The binder covers a target surface where a helix bearing aromatic and charged side chains meets several neighbouring loops. The target is a phosphotyrosine protein phosphatase I domain-containing protein from Eubacteriales, and the binder is a helical, 66-residue minibinder.

Target sequence: MNILFVCTVNTCRSVMAEAIFNKIESENLIIAKSAGISIIKGSVVTENAAMEILNDLNIDIRGREAISINEDKLRDSDLVLTMTNYSREFIKENFPKYKEKIFSICEYAGVSGEILDPYGSSISVYEKIYRKLKGLMPIVLDKIKEEGRA

Starting binder: NEDERFLRRTKRLYRFYKKNGGDSATAEAFKEAIKEFAKTGDRKAFWEALQEASQENPDIIRKFFQ

Computed backbone of the complex, before any changes:
């Protein structure tokens, strides 16, 4: 089973989500990947995001290149989780064939709110986003198992 | 329908890009992509314009999508 986490540029939020999910899903039955709606070619994971992942998960992803969404990635995913409601609606409108598998992460987890872009913010904002995503991932995993997706 | 929502959101992106200091060439690419979609239903020109906008003015695109 494949999950795709999506943010705008794939250098922070969706990369954090991918790393956290793959760390807690220890059976390798569900595999997370991540992509961006519109990336800068050759851009890489931000230092702040990479350091949160390294410090918490002991995984060094510095230099990880951003990856753009496309129809193939949406087709090959069983579930697509966006960071914001705006991105969810945007992807549904651009790829209506796949709309039934597209949710925001907070919507899917059954909690209110969104995961807004931390760009230009202090390191403490990146840490708060990381902690919020880390809290959501067990809920996402449990819901996937409850729905029989895995 | 999804085509109508796509067109509405794409026009909003075009206006937002211009209003926030986006370059003329990319703004024209969005405008042409809107016309192409209205004629053919093809979204390819829009995705090309969006990719160009992310290279030229990434902060505008990040602000639009949050």
């Amino acid at each position: 089973m494949n999950i795709l986490f999506v943010c705008t540029v794939n250098t922070c939020r969706s990369v954090m989500a991918e790393a956290i999910f793959n760390k807690i899903e220890s059976e390798n039955l569900i595999i997370a990947k991540s992509a961006g709606i519109s990336i800068i070619k050759g851009s890489v994971v931000t230092e702040n995001a990479a350091m949160e992942i390294l410090n918490d998960l002991n995984i060094d992803i510095r230099g990880r290149e951003a990856i753009s969404i496309n129809e193939d990635k949406l087709r090959d995913s069983d579930l697509v989780l966006t960071m914001t409601n705006y991105s969810r609606e945007f992807i549904k409108e651009n790829f209506p064939k796949y709309k039934e598998k597209i949710f925001s992460i907070c919507e899917y987890a059954g909690v209110s709110g969104e995961i807004l872009d931390p760009y230009g913010s202090s390191i403490s904002v990146y840490e708060k986003i990381y902690r919020k995503l880390k809290g959501l991932m067990p809920i996402v995993l449990d819901k996937i198992k409850e729905e029989g997706r895995a | 329908n999804e085509d109508e929502r796509f067109l509405r959101r794409t026009k909003r992106l075009y206006r937002f890009y211009k209003k926030n200091g986006g370059d003329s060439a990319t703004a024209e690419a969005f405008k042409e992509a809107i016309k192409e979609f209205a004629k053919t239903g093809d979204r390819k020109a829009f995705w090309e314009a969006l990719q160009e906008a992310s290279q030229e003015n990434p902060d505008i695109i990040r602000k639009f999508f949050q």

All structures and binding effects here are computed, and would take experiments to confirm. Every mutation is in the binder, and each mutant is built on and compared with the running best, initially the starting binder.

## Mutant 1: position 64

Q: Briefly, how is p.Phe64Trp predicted to change binding?

A: It leaves binding about as is. In helix 4, Phe64 rests against target Tyr86. Tryptophan keeps that contact and adds a hydrogen bond to it, without a clear gain, so the running best stays.

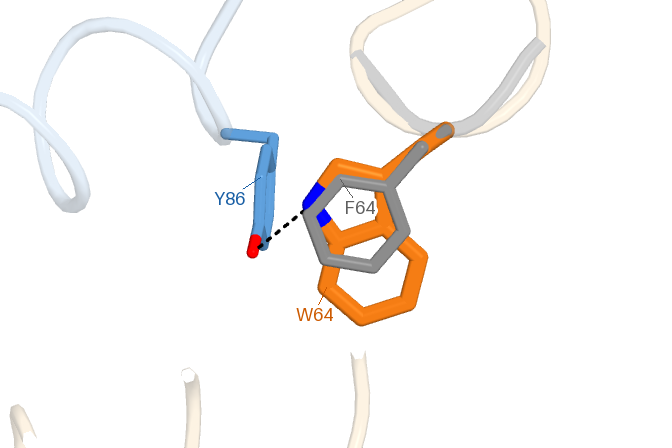
p.Phe64Trp beside target Tyr86, with the old side chain gray, the new one orange and target residues blue. Here and below, any dashes link polar atoms that lie close in one sampled model; the discussion ignores those that don't recur across predictions.

## Mutant 2: position 9

Q: Claim: the p.Arg9Tyr mutant and the running best bind about equally. True or false?

A: False; the mutant is predicted to bind worse. From helix 1, Arg9 lies against target Tyr86, Phe90 and Glu93, hydrogen-bonding to Tyr86 and forming a salt bridge with Glu93. Uncharged tyrosine only grazes the two rings, and the lost polar bonds probably matter.

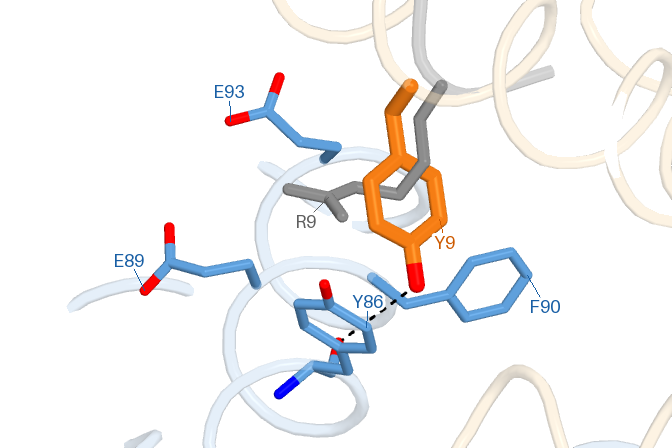
p.Arg9Tyr with target Tyr86, Glu89, Phe90 and Glu93.

## Mutant 3: position 61

Q: Please excuse the basic question, but what does p.Ile61Tyr do to predicted affinity?

A: Reduces it. Ile61, in helix 4, hardly reaches target Thr8 and Ser38. Tyrosine hydrogen-bonds to both backbones and touches target Val9, but binder Leu50 and Ser54 lose their hydrogen bonds to Ser38. The larger ring may displace a good existing arrangement.

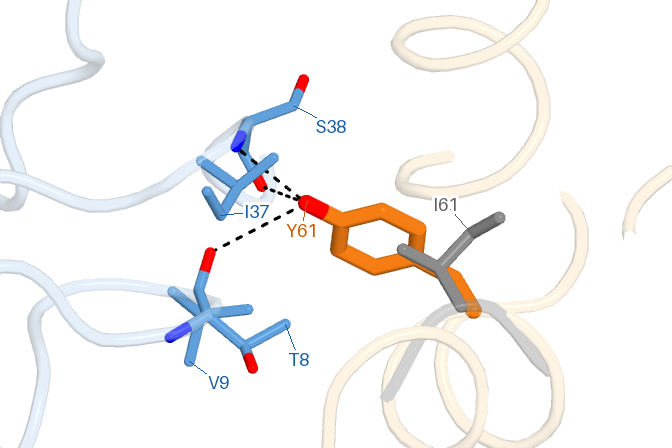
p.Ile61Tyr with target Thr8, Val9, Ile37 and Ser38.

## Mutant 4: position 64

Q: What would you expect if p.Phe64His were tested against the target?

A: Expect stronger binding, probably. Histidine keeps phenylalanine's contact with target Tyr86 and adds a hydrogen bond, while binder Arg43 now touches target Pro96. Tryptophan also bonded to Tyr86, so the bond alone is no explanation; a smaller, more polar ring may fit better. This becomes the running best.

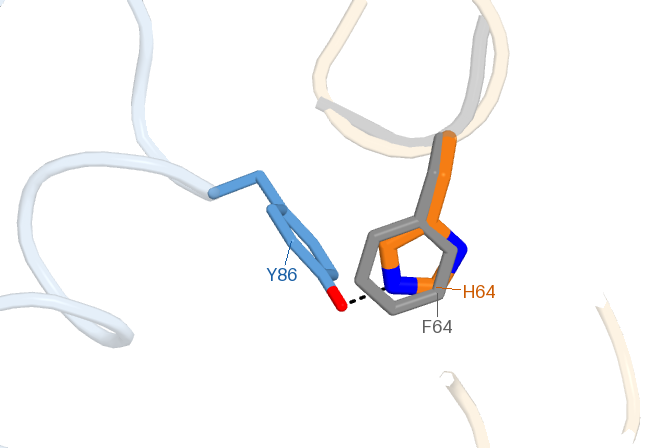
p.Phe64His beside target Tyr86.

## Mutant 5: position 2

Q: How does p.Glu2Asp change modelled binding?

A: Hardly at all. Either acid, at the start of helix 1, touches target Pro96 and forms a salt bridge with target Lys99, so the shorter reach seems sufficient. The running best keeps Glu2.

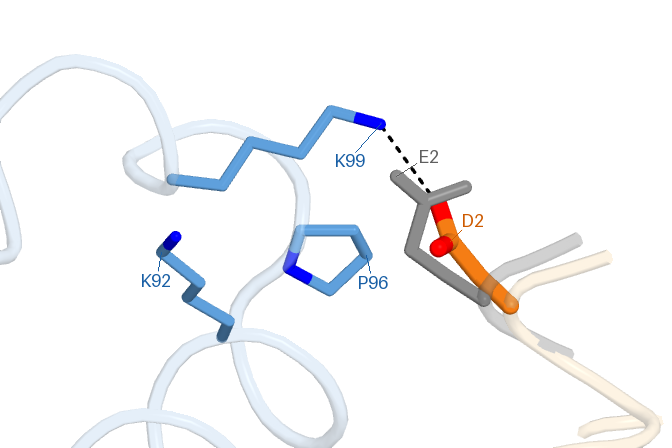
p.Glu2Asp with target Lys92, Pro96 and Lys99.

## Mutant 6: position 46

Q: True or false: the p.Phe46Tyr mutant binds about as well as the running best?

A: False; predicted binding is weaker. Both rings sit against target Phe90 from helix 3, so the contacts do not explain the drop. The added hydroxyl may be unwelcome in these nonpolar surroundings.

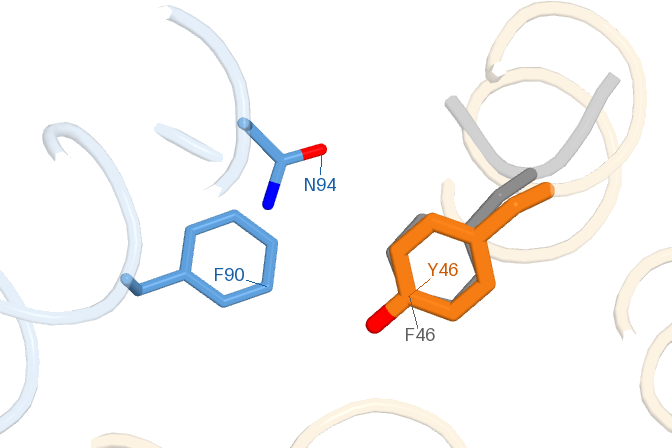
p.Phe46Tyr with target Phe90 and Asn94.

## Mutant 7: positions 50 and 65

Q: What do p.Leu50Lys and p.Phe65Leu together do to computed affinity?

A: They lower it. In helix 3, Leu50 lies against target Ser38 and Phe90. Lysine touches target Ile37 and Phe90 and hydrogen-bonds to Ser38 and the Ile37 backbone. In helix 4, Leu65 keeps phenylalanine's target partners: Thr8, Ile37, Tyr86 and Phe90. Either a charge on this greasy patch or the lost ring could be responsible.

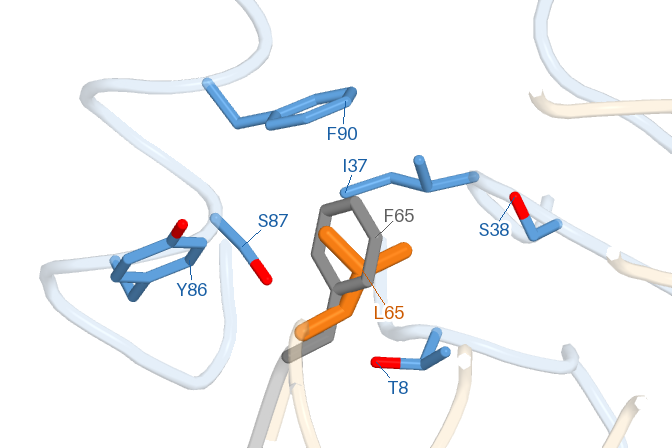
p.Phe65Leu with target Thr8, Ile37, Tyr86 and Phe90.

## Mutant 8: position 55

Q: What would you expect from p.Gln55Tyr?

A: Expect weaker binding, likely. Gln55, in helix 3, hydrogen-bonds to the backbone of target Ile39 and Lys41 and leans on target Ile40. Tyrosine makes no lasting contact, suggesting that a flexible amide suits this loop better than a rigid ring.

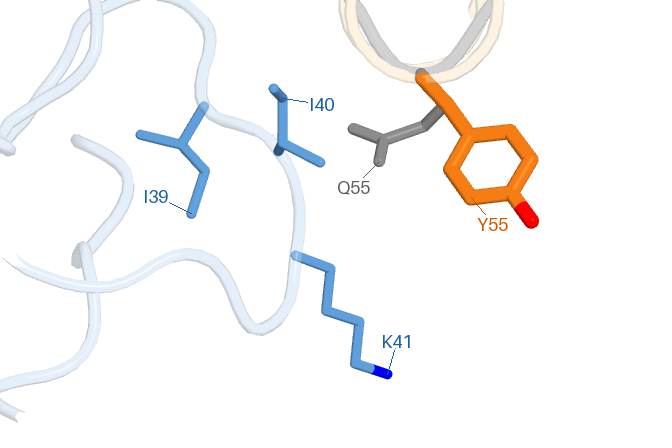
p.Gln55Tyr with target Ile39, Ile40 and Lys41.

## Mutant 9: position 5

Q: Explain briefly how p.Arg5Ala changes predicted binding.

A: It stays much the same. Arg5, in helix 1, touches target Glu93 without a salt bridge, and alanine still touches it. The long, charged side chain appears dispensable, though the running best retains it.

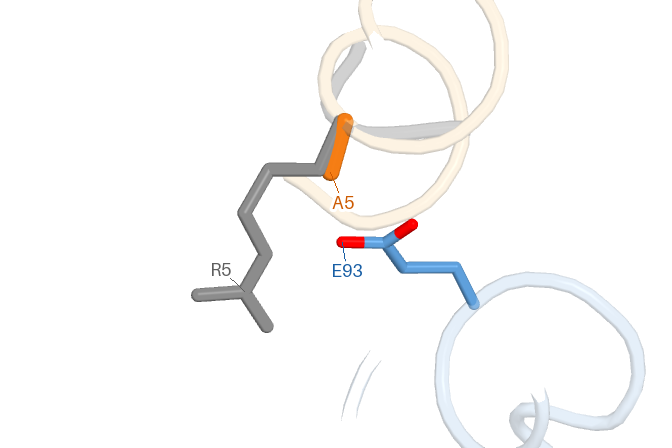
p.Arg5Ala beside target Glu93.

## Mutant 10: position 13

Q: Claim: the p.Leu13Gln mutant matches the running best in binding. True or false?

A: False; it is predicted to bind far worse. Leu13, in helix 1, merely brushes target Phe90, and glutamine brushes that ring and target Tyr86. Such faint contacts cannot explain the loss. Leucine may instead support the binder's hydrophobic core, which a polar amide would unsettle.

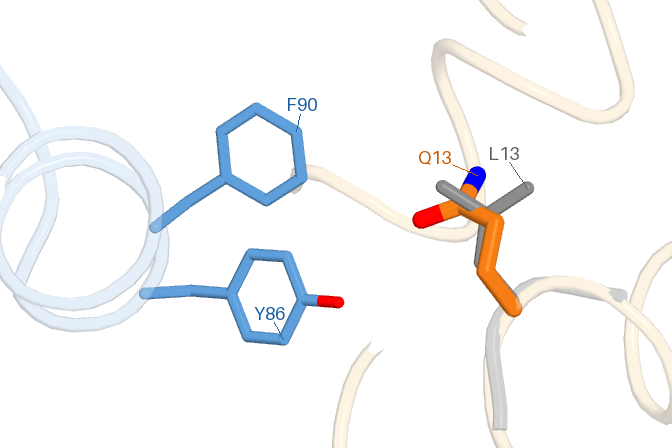
p.Leu13Gln with target Tyr86 and Phe90.

## Mutant 11: positions 2 and 55

Q: A basic question: what do p.Glu2Asp and p.Gln55Met do to predicted affinity?

A: They reduce it. Asp2 preserves the salt bridge to target Lys99. Met55 still touches target Ile40 but cannot reproduce glutamine's hydrogen bonds to the loop backbone. Since p.Glu2Asp alone was about neutral, methionine is the likely cause.

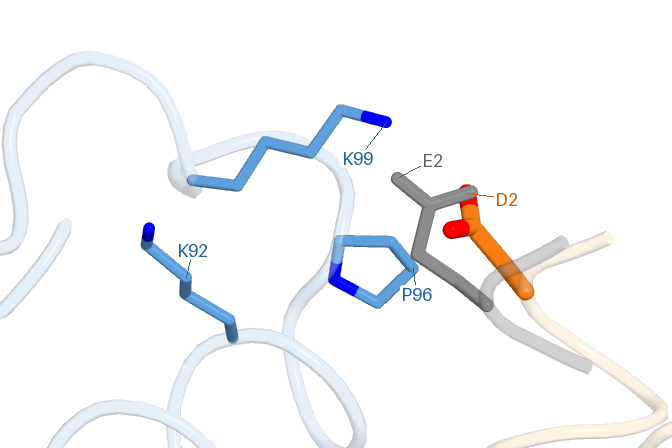
p.Glu2Asp with target Lys92, Pro96 and Lys99.

## Mutant 12: positions 2 and 55

Q: What would you expect if p.Glu2Lys and p.Gln55Met were applied together?

A: Weaker binding is the expectation. Lys2 replaces the salt bridge with a like charge near target Lys99, and Met55 has no stable hold on the loop that glutamine bound. Both look unfavorable, but this mutant cannot separate their effects.

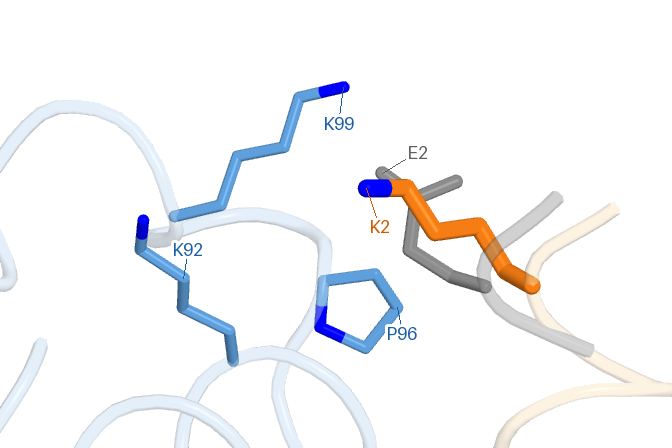
p.Glu2Lys with target Lys92, Pro96 and Lys99.

## Mutant 13: positions 47 and 62

Q: How do p.Trp47Gln and p.Arg62Ala change modelled binding?

A: They erode it. From helix 3, Trp47 spans target Ile37, Ile69, Phe90, Asn94 and Phe95; glutamine reaches only Phe95. In helix 4, Arg62 touches target Val9 and Tyr119 and forms a salt bridge with target Asp117, which alanine scarcely reaches. Lost packing, lost charge pairing or both could account for this.

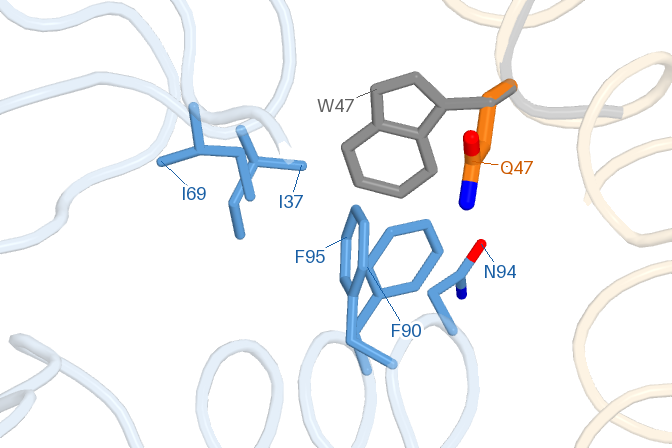
p.Trp47Gln with target Ile37, Ile69, Phe90, Asn94 and Phe95.

## Mutant 14: position 50

Q: True or false: the p.Leu50Ile mutant and the running best bind about equally?

A: False; the mutant is modelled to bind worse. Isoleucine keeps the contact with target Phe90 and the backbone hydrogen bond to target Ser38, but no longer nestles against Ser38. Branching near the backbone may leave this space less well filled.

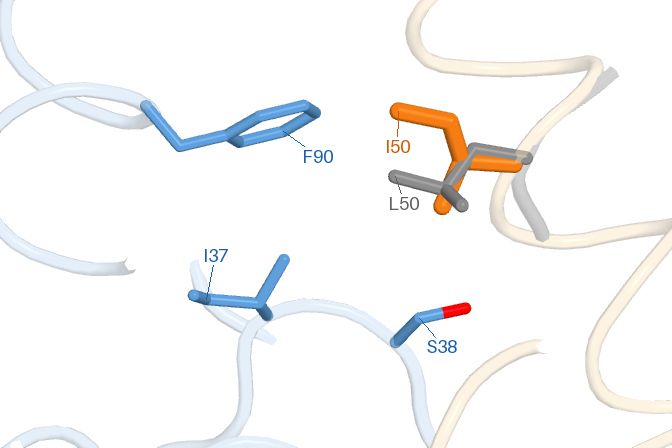
p.Leu50Ile with target Ile37, Ser38 and Phe90.

## Mutant 15: position 66

Q: Forgive a simple question, but what does p.Gln66Lys do to predicted affinity?

A: Leaves it about the same. This last residue hydrogen-bonds to target Arg13 and Asp117 through its own backbone, before and after, which presumably makes the side chain unimportant. The running best keeps Gln66.

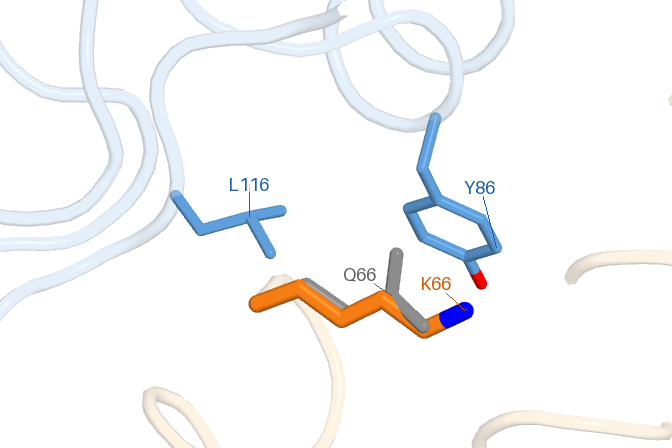
p.Gln66Lys with target Tyr86 and Leu116.

## Mutant 16: position 65

Q: What would you expect if p.Phe65Asn were tested?

A: Expect much weaker binding. Phe65 sits among target Thr8, Ile37, Tyr86 and Phe90. With asparagine, the complex cannot be modelled reliably, so the new contacts are unknown. A small, polar side chain is probably a poor substitute in this largely hydrophobic hollow.

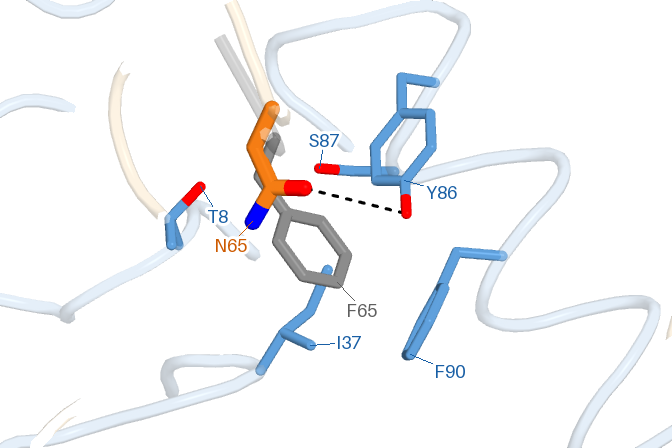
p.Phe65Asn with target Thr8, Ile37, Tyr86 and Phe90.

## Mutant 17: positions 30 and 31

Q: Briefly, how are p.Phe30Ile and p.Lys31Leu predicted to change binding?

A: They boost it. Neither helix 2 position holds a contact with the target, before or after, so the interface offers no explanation. The pair may improve the binder's internal packing, though neither mutation can be credited alone. Both join His64 in the running best.

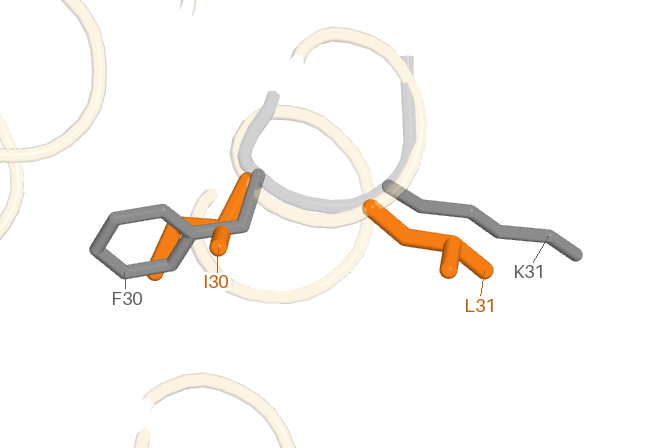
p.Phe30Ile and p.Lys31Leu, with no target residue near enough to draw.

## Mutant 18: position 50

Q: Claim: the p.Leu50Phe mutant and the running best bind about equally. True or false?

A: False; the mutant is predicted to bind far better. Phenylalanine keeps leucine's packing against target Ser38 and Phe90 and extends it to target Ile37. The backbone hydrogen bond to Ser38 disappears, and binder Trp47 loses touch with Ile37. A broad, nonpolar ring seems to fill this space better than leucine, isoleucine or lysine. This becomes the running best.

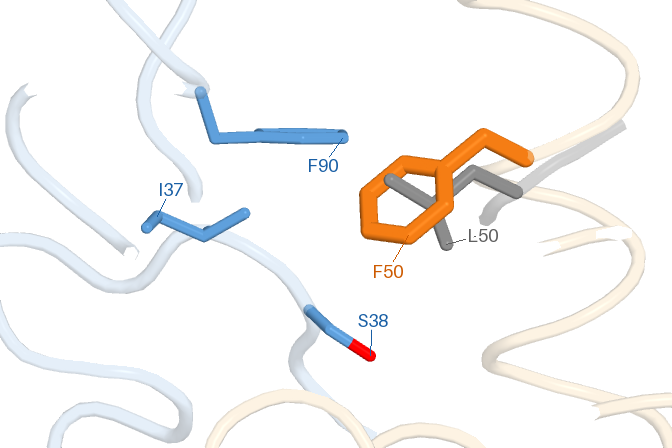
p.Leu50Phe with target Ile37, Ser38 and Phe90.

## The overall best

The best design carries p.Phe30Ile, p.Lys31Leu, p.Leu50Phe and p.Phe64His. Its interface is modelled with confidence, and it is predicted to bind far better than the starting binder.

Final binder: NEDERFLRRTKRLYRFYKKNGGDSATAEAILEAIKEFAKTGDRKAFWEAFQEASQENPDIIRKHFQ

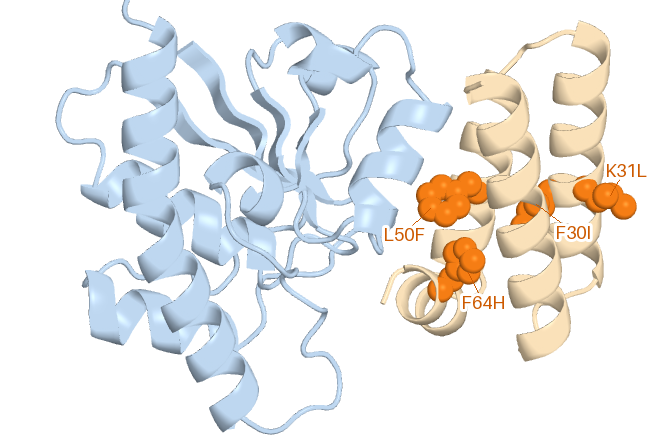
The final complex, with the target pale blue, the binder pale orange and the side chains that differ from the start as orange spheres.

## What the target wants

The predictions favor an aromatic centre: binder Phe46, Trp47, Phe50 and Phe65 covering target Phe90 and the surface around it, including Ile37. At the rim they favor binder Arg9 paired with target Glu93, Gln55 bonded to the target's loop backbone, and His64 beside target Tyr86. Binder Arg62 pairs with target Asp117, and an acid at position 2 with target Lys99, although neither pairing was removed on its own. Behind the interface, they favor Leu13 and the Ile30 and Leu31 pair. Positions 5 and 66 appear tolerant.

The predictions argue most strongly against polar amides at binder positions 13 and 65. They also disfavor tyrosine at 9, 46, 55 or 61, isoleucine at 50, and probably methionine at 55. Added hydrogen bonds do not guarantee a predicted gain; how the side chain fits seems to matter more.